The target was an SMI1/KNR4 family protein from a Bacteroidia bacterium.

Target sequence: MKNKIEHKNVILKKFKERNKPYENWQTYNNQINTVLFDKENREIKRKDIINLAKDEFPLLECSLPNDNYFLMTTEKVYSYFMHYLQQGDYHTLEGFHPSTYFFKHPSLGNNTELYALQYQNKSLLFYEIDSGDPGYCAQDFFRIILGRTGITISLKNQ

Starting minibinder: SREQIKEIIEELEGKIEDTEKEIEYVRNGGGGLSEEQREKTVEELESSKEYFEQLRDIFKKAL

Backbone model:
């Protein structure tokens, strides 16, 4: 129990050592829908669709105008994409699906990107996030949480 | 919009069909691959097909 908030603090410390401050994050259109949970008292924006466990702490969220929503917590990844809610644990995550590069969703435009995570059971979790620094920063959270220096698990993603 | 969703579904169905044709081509000895190379290529193509299928299914639910 006590180690869960310490777990978040360790993840955040490693993240801040590797990444620019949130106020310096850039997106392709200078609009940012992504929020970093570096303060303890902020709640997630979509409690209407996601109910966090007692010791589950948010790390990063992206609430898009098209109602798509992405959330990383200390325990899970959540995505509400095209009104379809998916979630997955980190310990069964294999990596990013390589076909992420080959599909450009026409309705996303140039301001967001679509990613797919592949799990051990071959299921895919699709999520949409701001282009630019938010997308990179989410990837770095995955690297930190999984304890790897790069997400090289079957990825061609740069 | 509903029209944009339909266009996306059509594009994904085309990608699925193209991937299926590529799988059959490779399985029938296309490209002169060794048996090991052929198995790996088919595995990668099946994975790509599954990506497009799962994404297509999400968009179909949104209609």
């Amino acid at each position: 129990m006590k180690n869960k908030i310490e777990h978040k603090n360790v993840i955040l410390k490693k993240f801040k050592e590797r990444n620019k401050p949130y106020e310096n994050w850039q997106t392709y259109n200078n609009q940012i829908n992504t929020v970093l949970f570096d303060k303890e008292n902020r709640e997630i924006k979509r409690k209407d669709i996601i109910n966090l466990a007692k010791d589950e702490f948010p790390l990063l969220e992206c609430s898009l105008p098209n109602d798509n929503y992405f959330l990383m917590t200390t325990e899970k990844v959540y995505s509400y994409f095209m009104h379809y809610l998916q979630q997955g644990d980190y310990h069964t995550l294999e990596g990013f699906h390589p076909s992420t590069y080959f599909f450009k969703h026409p309705s996303l435009g140039n301001n967001t990107e679509l990613y797919a995570l592949q799990y051990q059971n071959k299921s895919l979790l699709f999520y949409e996030i701001d282009s630019g620094d938010p997308g990179y920063c989410a990837q770095d959270f995955f690297r930190i949480i999984l304890g790897r220096t790069g997400i090289t698990i079957s990825l061609k993603n740069q | 919009s509903r029209e944009q969703i339909k266009e996306i579904i059509e594009e994904l169905e085309g990608k699925i069909e193209d991937t299926e044709k590529e799988i059959e081509y490779v399985r029938n000895g296309g490209g002169g691959l060794s048996e090991e190379q052929r198995e790996k290529t088919v595995e990668e193509l099946e994975s790509s097909k599954e990506y497009f299928e799962q994404l297509r299914d999400i968009f179909k639910k949104a209609l």

Nothing was tested at the bench, so all structures and binding effects here were computed predictions.

The first candidate changed phenylalanine 52 to tyrosine, at a site on the binder's second helix with no stable target contact. The result was a large predicted loss, and the starting design remained the parent. The complex could not be modelled reliably, and the contacts offered no reason why one added hydroxyl mattered so much.

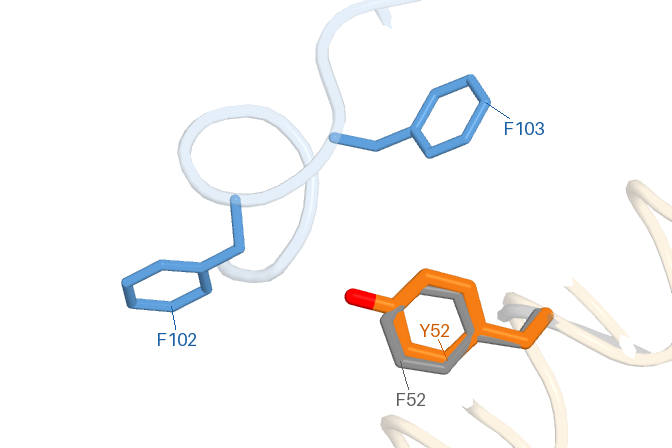
Phenylalanine 52 to tyrosine, overlaid on the parent's pose near target Phe102 and Phe103, with the old side chain gray, the new one orange and target residues blue. Here and below, any dashes link polar atoms that lie close in one sampled model; the text counts only contacts that most of the models share.

Next came glycine 14 to aspartate in the first helix, where the glycine had no lasting contact with the target. The swap was predicted to be neutral and was not kept. Aspartate made no lasting contact either, which probably explained the indifference.

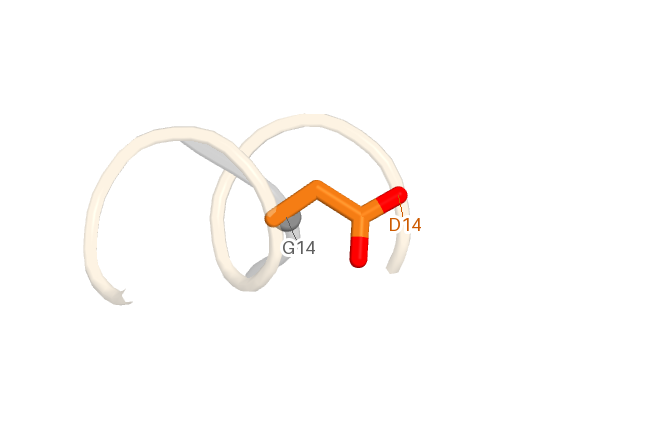
Glycine 14 to aspartate, with no target residue close enough to draw.

Candidate 3 combined lysine 40 to glutamate, glutamate 44 to phenylalanine and phenylalanine 59 to valine, all in the second helix. Of the old residues, only Phe59 had engaged the target, at Phe81, Met82 and His105. Predicted binding was essentially unchanged, so the parent stayed. Glu40 reached the target's Lys156 and Phe44 its Leu155, while Val59 retained only Met82. Added and lost contacts may have cancelled out.

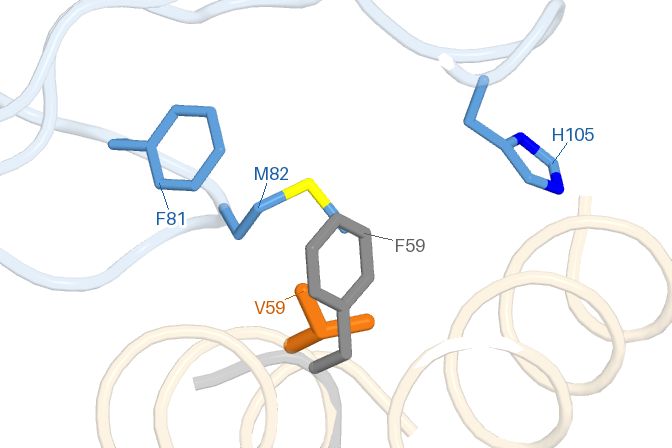
Phenylalanine 59 to valine, with target Phe81, Met82 and His105.

Candidate 4 changed glutamine 54 to asparagine. The glutamine had lain against the target's strand residues Leu124 and Phe126, hydrogen bonding to the Leu124 backbone. This swap was predicted to impair binding severely and was dropped. No dependable pose emerged. Asparagine offered the same amide on a chain one carbon shorter, perhaps too short to reach that backbone.

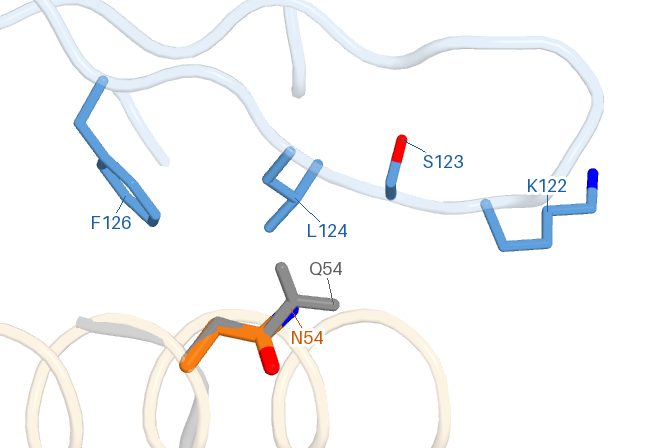
Glutamine 54 to asparagine, overlaid on the parent's pose beside target Lys122, Ser123, Leu124 and Phe126.

Candidate 5 carried isoleucine 5 to leucine, serine 48 to threonine and phenylalanine 52 to tyrosine. Ile5, in the first helix, had rested on the target's Met82, Ser48 had hydrogen bonded to its Ser99, and Phe52 had lacked a regular partner. Together they gave a predicted gain, and this became the parent.

Leu5 only grazed Met82. Thr48 kept the Ser99 bond, and both it and Tyr52 met the target's loop residue Phe102. The binder's Tyr51 also gained a hydrogen bond to the backbone of target Phe103. Better coverage of this loop was a plausible cause, though no single swap could be credited. Tyr52 had been a large predicted loss alone, so its effect apparently depended on the accompanying swaps.

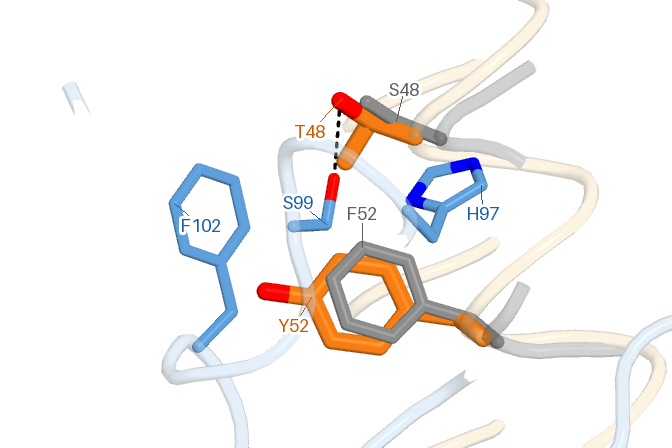
Serine 48 to threonine and phenylalanine 52 to tyrosine, with target His97, Ser99 and Phe102.

Threonine 48 to aspartate followed, replacing the residue that touched the target's Ser99 and Phe102. It was predicted to be strongly deleterious and was discarded. Aspartate still bonded to Ser99 but lost Phe102, and the binder's Tyr51 lost its hold on target Phe103. The hydrogen bond alone seemed insufficient, and a charge probably suited this aromatic loop less than a neutral hydroxyl did.

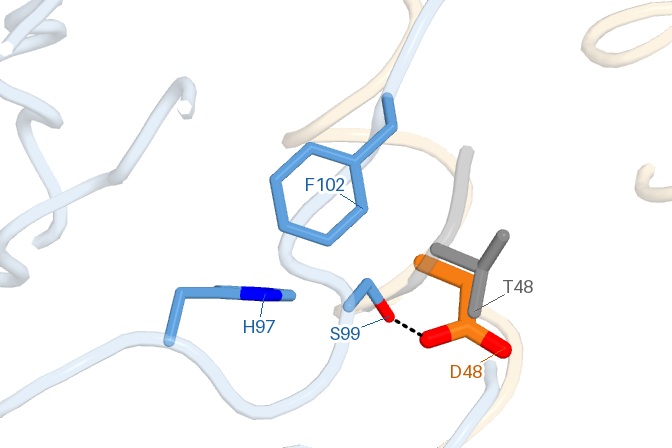
Threonine 48 to aspartate, with target His97, Ser99 and Phe102.

Candidate 7 made the swaps glutamate 11 to arginine, serine 47 to leucine and tyrosine 51 to phenylalanine. Glu11 had brushed the target's Phe103, Lys104 and His105, and Ser47 had hydrogen bonded to its His97. Tyr51 had sat between the target's His97 loop and strand residues Ala116, Leu124 and Phe126, bonding to the Phe103 backbone.

A large predicted loss left the parent in place. Arg11 just skimmed Phe103, and Leu47 leaned on His97 and Pro98, keeping the backbone hydrogen bond but not the side-chain one. Phe51 retained much of its packing without the Phe103 bond. The missing hydroxyls were likely suspects, but this candidate could not separate them.

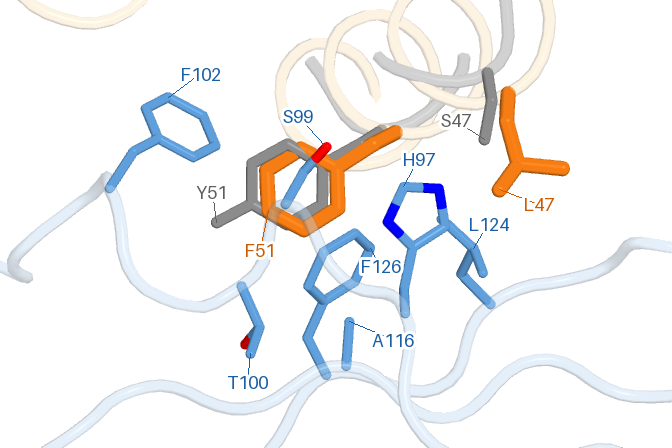
Tyrosine 51 to phenylalanine and serine 47 to leucine, with target His97, Ser99, Thr100, Phe102, Ala116, Leu124 and Phe126.

Candidate 8 paired leucine 5 to glutamine with isoleucine 58 to glutamate. Leu5 had lightly touched the target's Met82, while Ile58 had nestled against Phe81, Met82, Tyr84 and Phe126. The pair was predicted to impair binding sharply and was rejected. The binder's placement became uncertain. Burying a carboxylate among those nonpolar groups would probably be costly, although Gln5 may have contributed too.

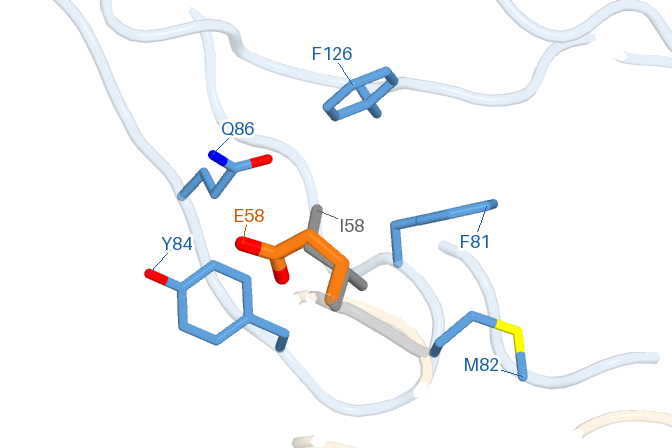
Isoleucine 58 to glutamate, overlaid on the parent's pose with target Phe81, Met82, Tyr84, Gln86 and Phe126.

Leucine 12 to phenylalanine altered a first-helix residue that rested against the target's Phe103. The predicted loss was large, and leucine stayed. With no trustworthy pose to inspect, one guess was that the rigid ring did not fit the space leucine had filled.

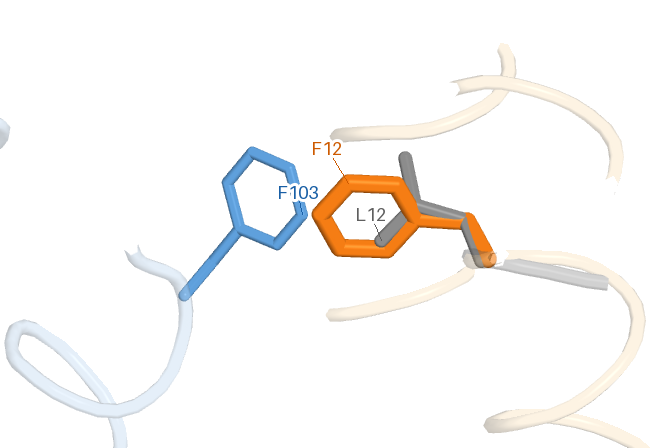
Leucine 12 to phenylalanine, overlaid on the parent's pose beside target Phe103.

Candidate 10 combined leucine 55 to glutamate with isoleucine 58 to tryptophan. Leu55 had contacted the target's Phe81, Phe103, Leu114 and Phe126, and Ile58 the adjoining surface around Tyr84. The combination was predicted to be highly deleterious and was set aside. It yielded no convincing complex. A charge in the hydrophobic patch, an oversized ring beside it, or both could have been responsible.

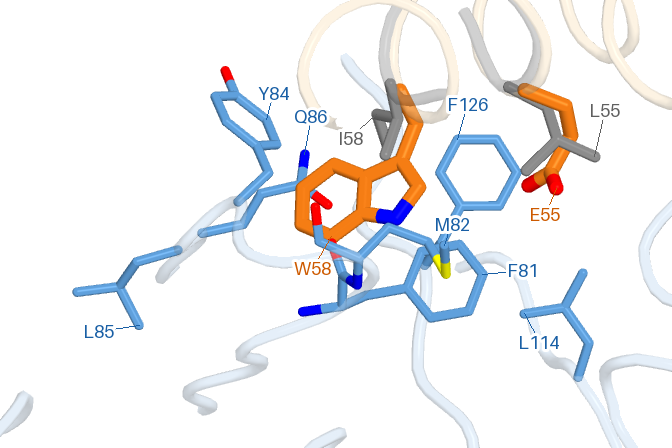
Leucine 55 to glutamate and isoleucine 58 to tryptophan, overlaid on the parent's pose with target Phe81, Met82, Tyr84, Leu85, Gln86, Leu114 and Phe126.

Phenylalanine 59 to isoleucine replaced a ring that, in this parent, touched the target's Phe81, Met82 and Phe103. It brought a large predicted loss and was not adopted. The pose was unresolved. Losing the ring was an incomplete explanation, since the smaller valine had been tolerated in candidate 3, albeit with different partners.

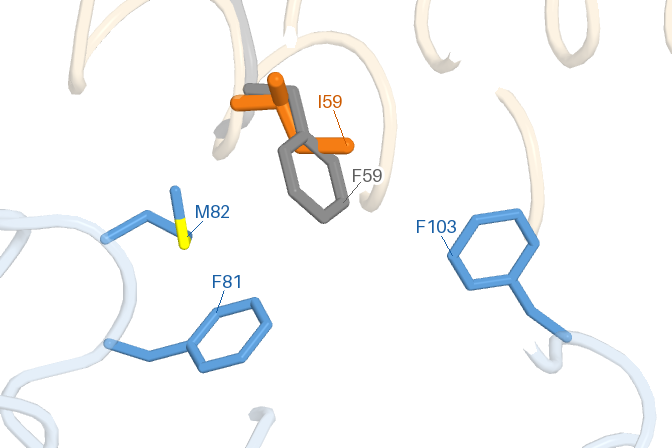
Phenylalanine 59 to isoleucine, overlaid on the parent's pose with target Phe81, Met82 and Phe103.

Candidate 12 tried glutamate 44 to phenylalanine by itself, where the glutamate had made no persistent target contact. The swap was predicted to be beneficial, giving a new parent. Phe44 settled against the target's Phe102, and the binder's Tyr51 added a hydrogen bond to the backbone of target Thr100. The ring probably extended the cluster that Thr48 and Tyr52 formed around Phe102. That cluster had been absent in candidate 3, which may explain the different result there.

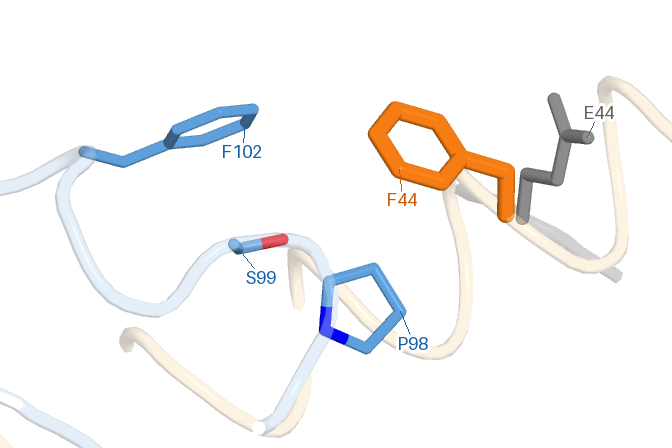
Glutamate 44 to phenylalanine, with target Pro98, Ser99 and Phe102.

Then came leucine 5 to histidine, at a position only glancing off the target's Met82. This was predicted to impair binding greatly, and the parent was retained. No reliable pose was found. So light a contact hardly explained the effect, though a polar ring might also have disturbed packing between the binder's helices.

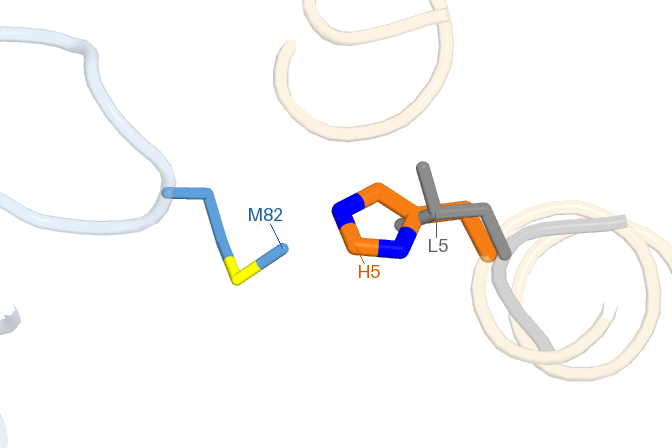
Leucine 5 to histidine, overlaid on the parent's pose near target Met82.

Candidate 14 isolated tyrosine 51 to phenylalanine. The tyrosine had bridged the target's loop and strands, now bonding to the backbones of both Thr100 and Phe103. Removing its hydroxyl caused a large predicted loss, so tyrosine stayed. The ring kept most of its neighbors, but both hydrogen bonds vanished, and binder residues 44, 48 and 52 all lost touch with target Phe102. The hydroxyl likely held the loop where those residues could reach it.

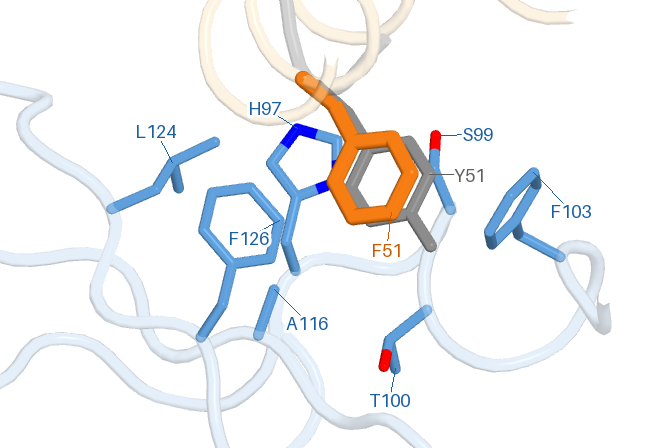
Tyrosine 51 to phenylalanine, with target His97, Ser99, Thr100, Phe103, Ala116, Leu124 and Phe126.

Candidate 15 joined glutamine 4 to isoleucine with phenylalanine 59 to valine. Gln4, early in the first helix, had no consistent target partner, whereas Phe59 had touched the target's Phe81, Met82 and Phe103. The pair was predicted to improve binding and became the parent. Ile4 made faint contact with the target's His105 and Ser107, Val59 touched only Met82, and the binder's Ile58 came away from Met82. These contacts did not account for the gain, and neither swap was tested alone.

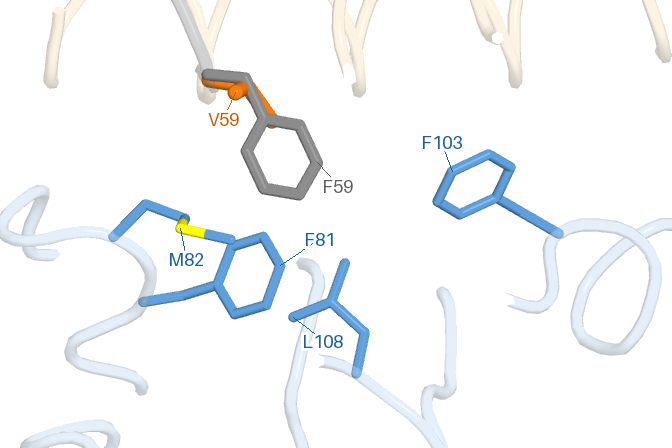
Phenylalanine 59 to valine, with target Phe81, Met82, Phe103 and Leu108.

Candidate 16 coupled leucine 5 to histidine with glutamate 10 to serine. Leu5 now sat against the target's Met82, while Glu10 had no sustained target contact. The outcome was a large predicted loss, and neither swap was kept. The pose was again undetermined, with histidine the likelier cause given candidate 13.

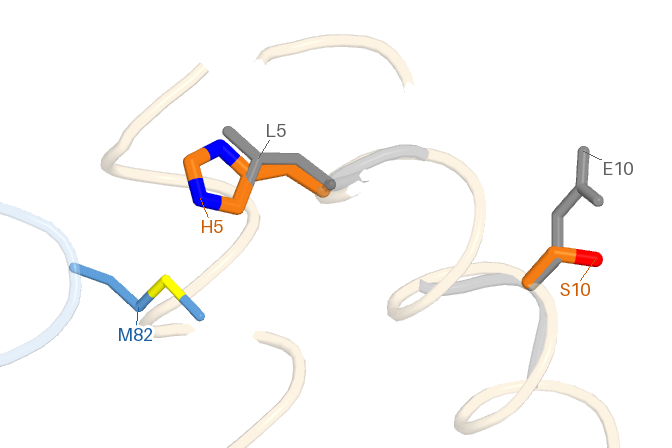
Leucine 5 to histidine and glutamate 10 to serine, the variant overlaid on the parent's pose near target Met82.

Candidate 17 made leucine 5 to histidine alone, again replacing the side chain against target Met82. It was predicted to be strongly deleterious and was not carried forward. No credible pose resulted, so histidine was sufficient for the loss without Ser10. The position seemed to need an aliphatic residue.

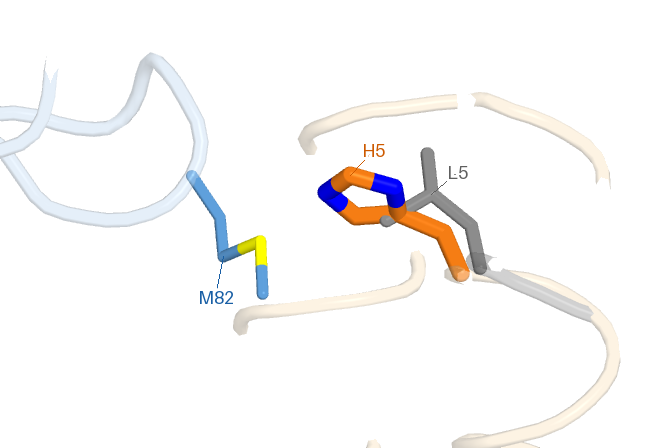
Leucine 5 to histidine, overlaid on the parent's pose beside target Met82.

The best design overall was candidate 15, a large predicted gain over the start with a confidently modelled interface. It had accumulated Ile4, Leu5, Phe44, Thr48, Tyr52 and Val59.

Final sequence: SREILKEIIEELEGKIEDTEKEIEYVRNGGGGLSEEQREKTVEFLESTKEYYEQLRDIVKKAL

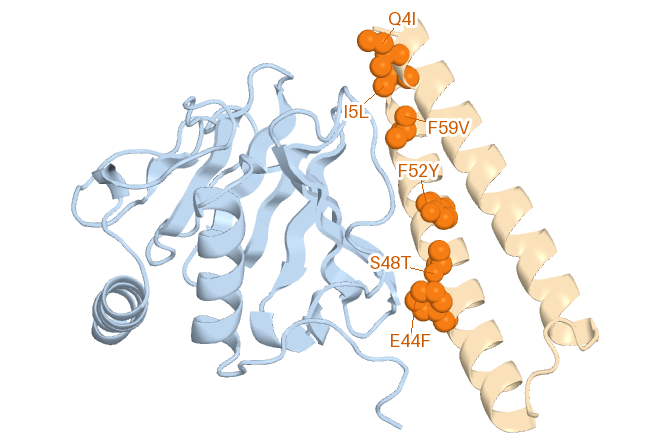
The final complex, with the target pale blue, the binder pale orange and side chains that differ from the start as orange spheres.

The predictions favored a binder that gripped the target's His97 to Phe103 loop while covering the neighboring hydrophobic strands. Binder Tyr51 was central, with its ring against Ala116, Leu124 and Phe126 and its hydroxyl bonded to the loop backbone. Phe44, Thr48 and, in that company, Tyr52 surrounded the target's Phe102. Ser47 and Thr48 supplied small, neutral hydrogen bonding groups for target His97 and Ser99, and Gln54 had the length to reach the target's Lys122 and Leu124 backbones.

Elsewhere the predictions favored aliphatic binder residues: Leu12 against target Phe103, Leu55 and Ile58 over Phe81 and Phe126, and Leu5 and Val59 against Met82. They disfavored histidine at binder position 5, phenylalanine at 12 or 51, aspartate at 48, asparagine at 54 and isoleucine at 59. Charge at 55 or 58 and extra bulk at 58 also looked unfavorable, though those were tried only in combination.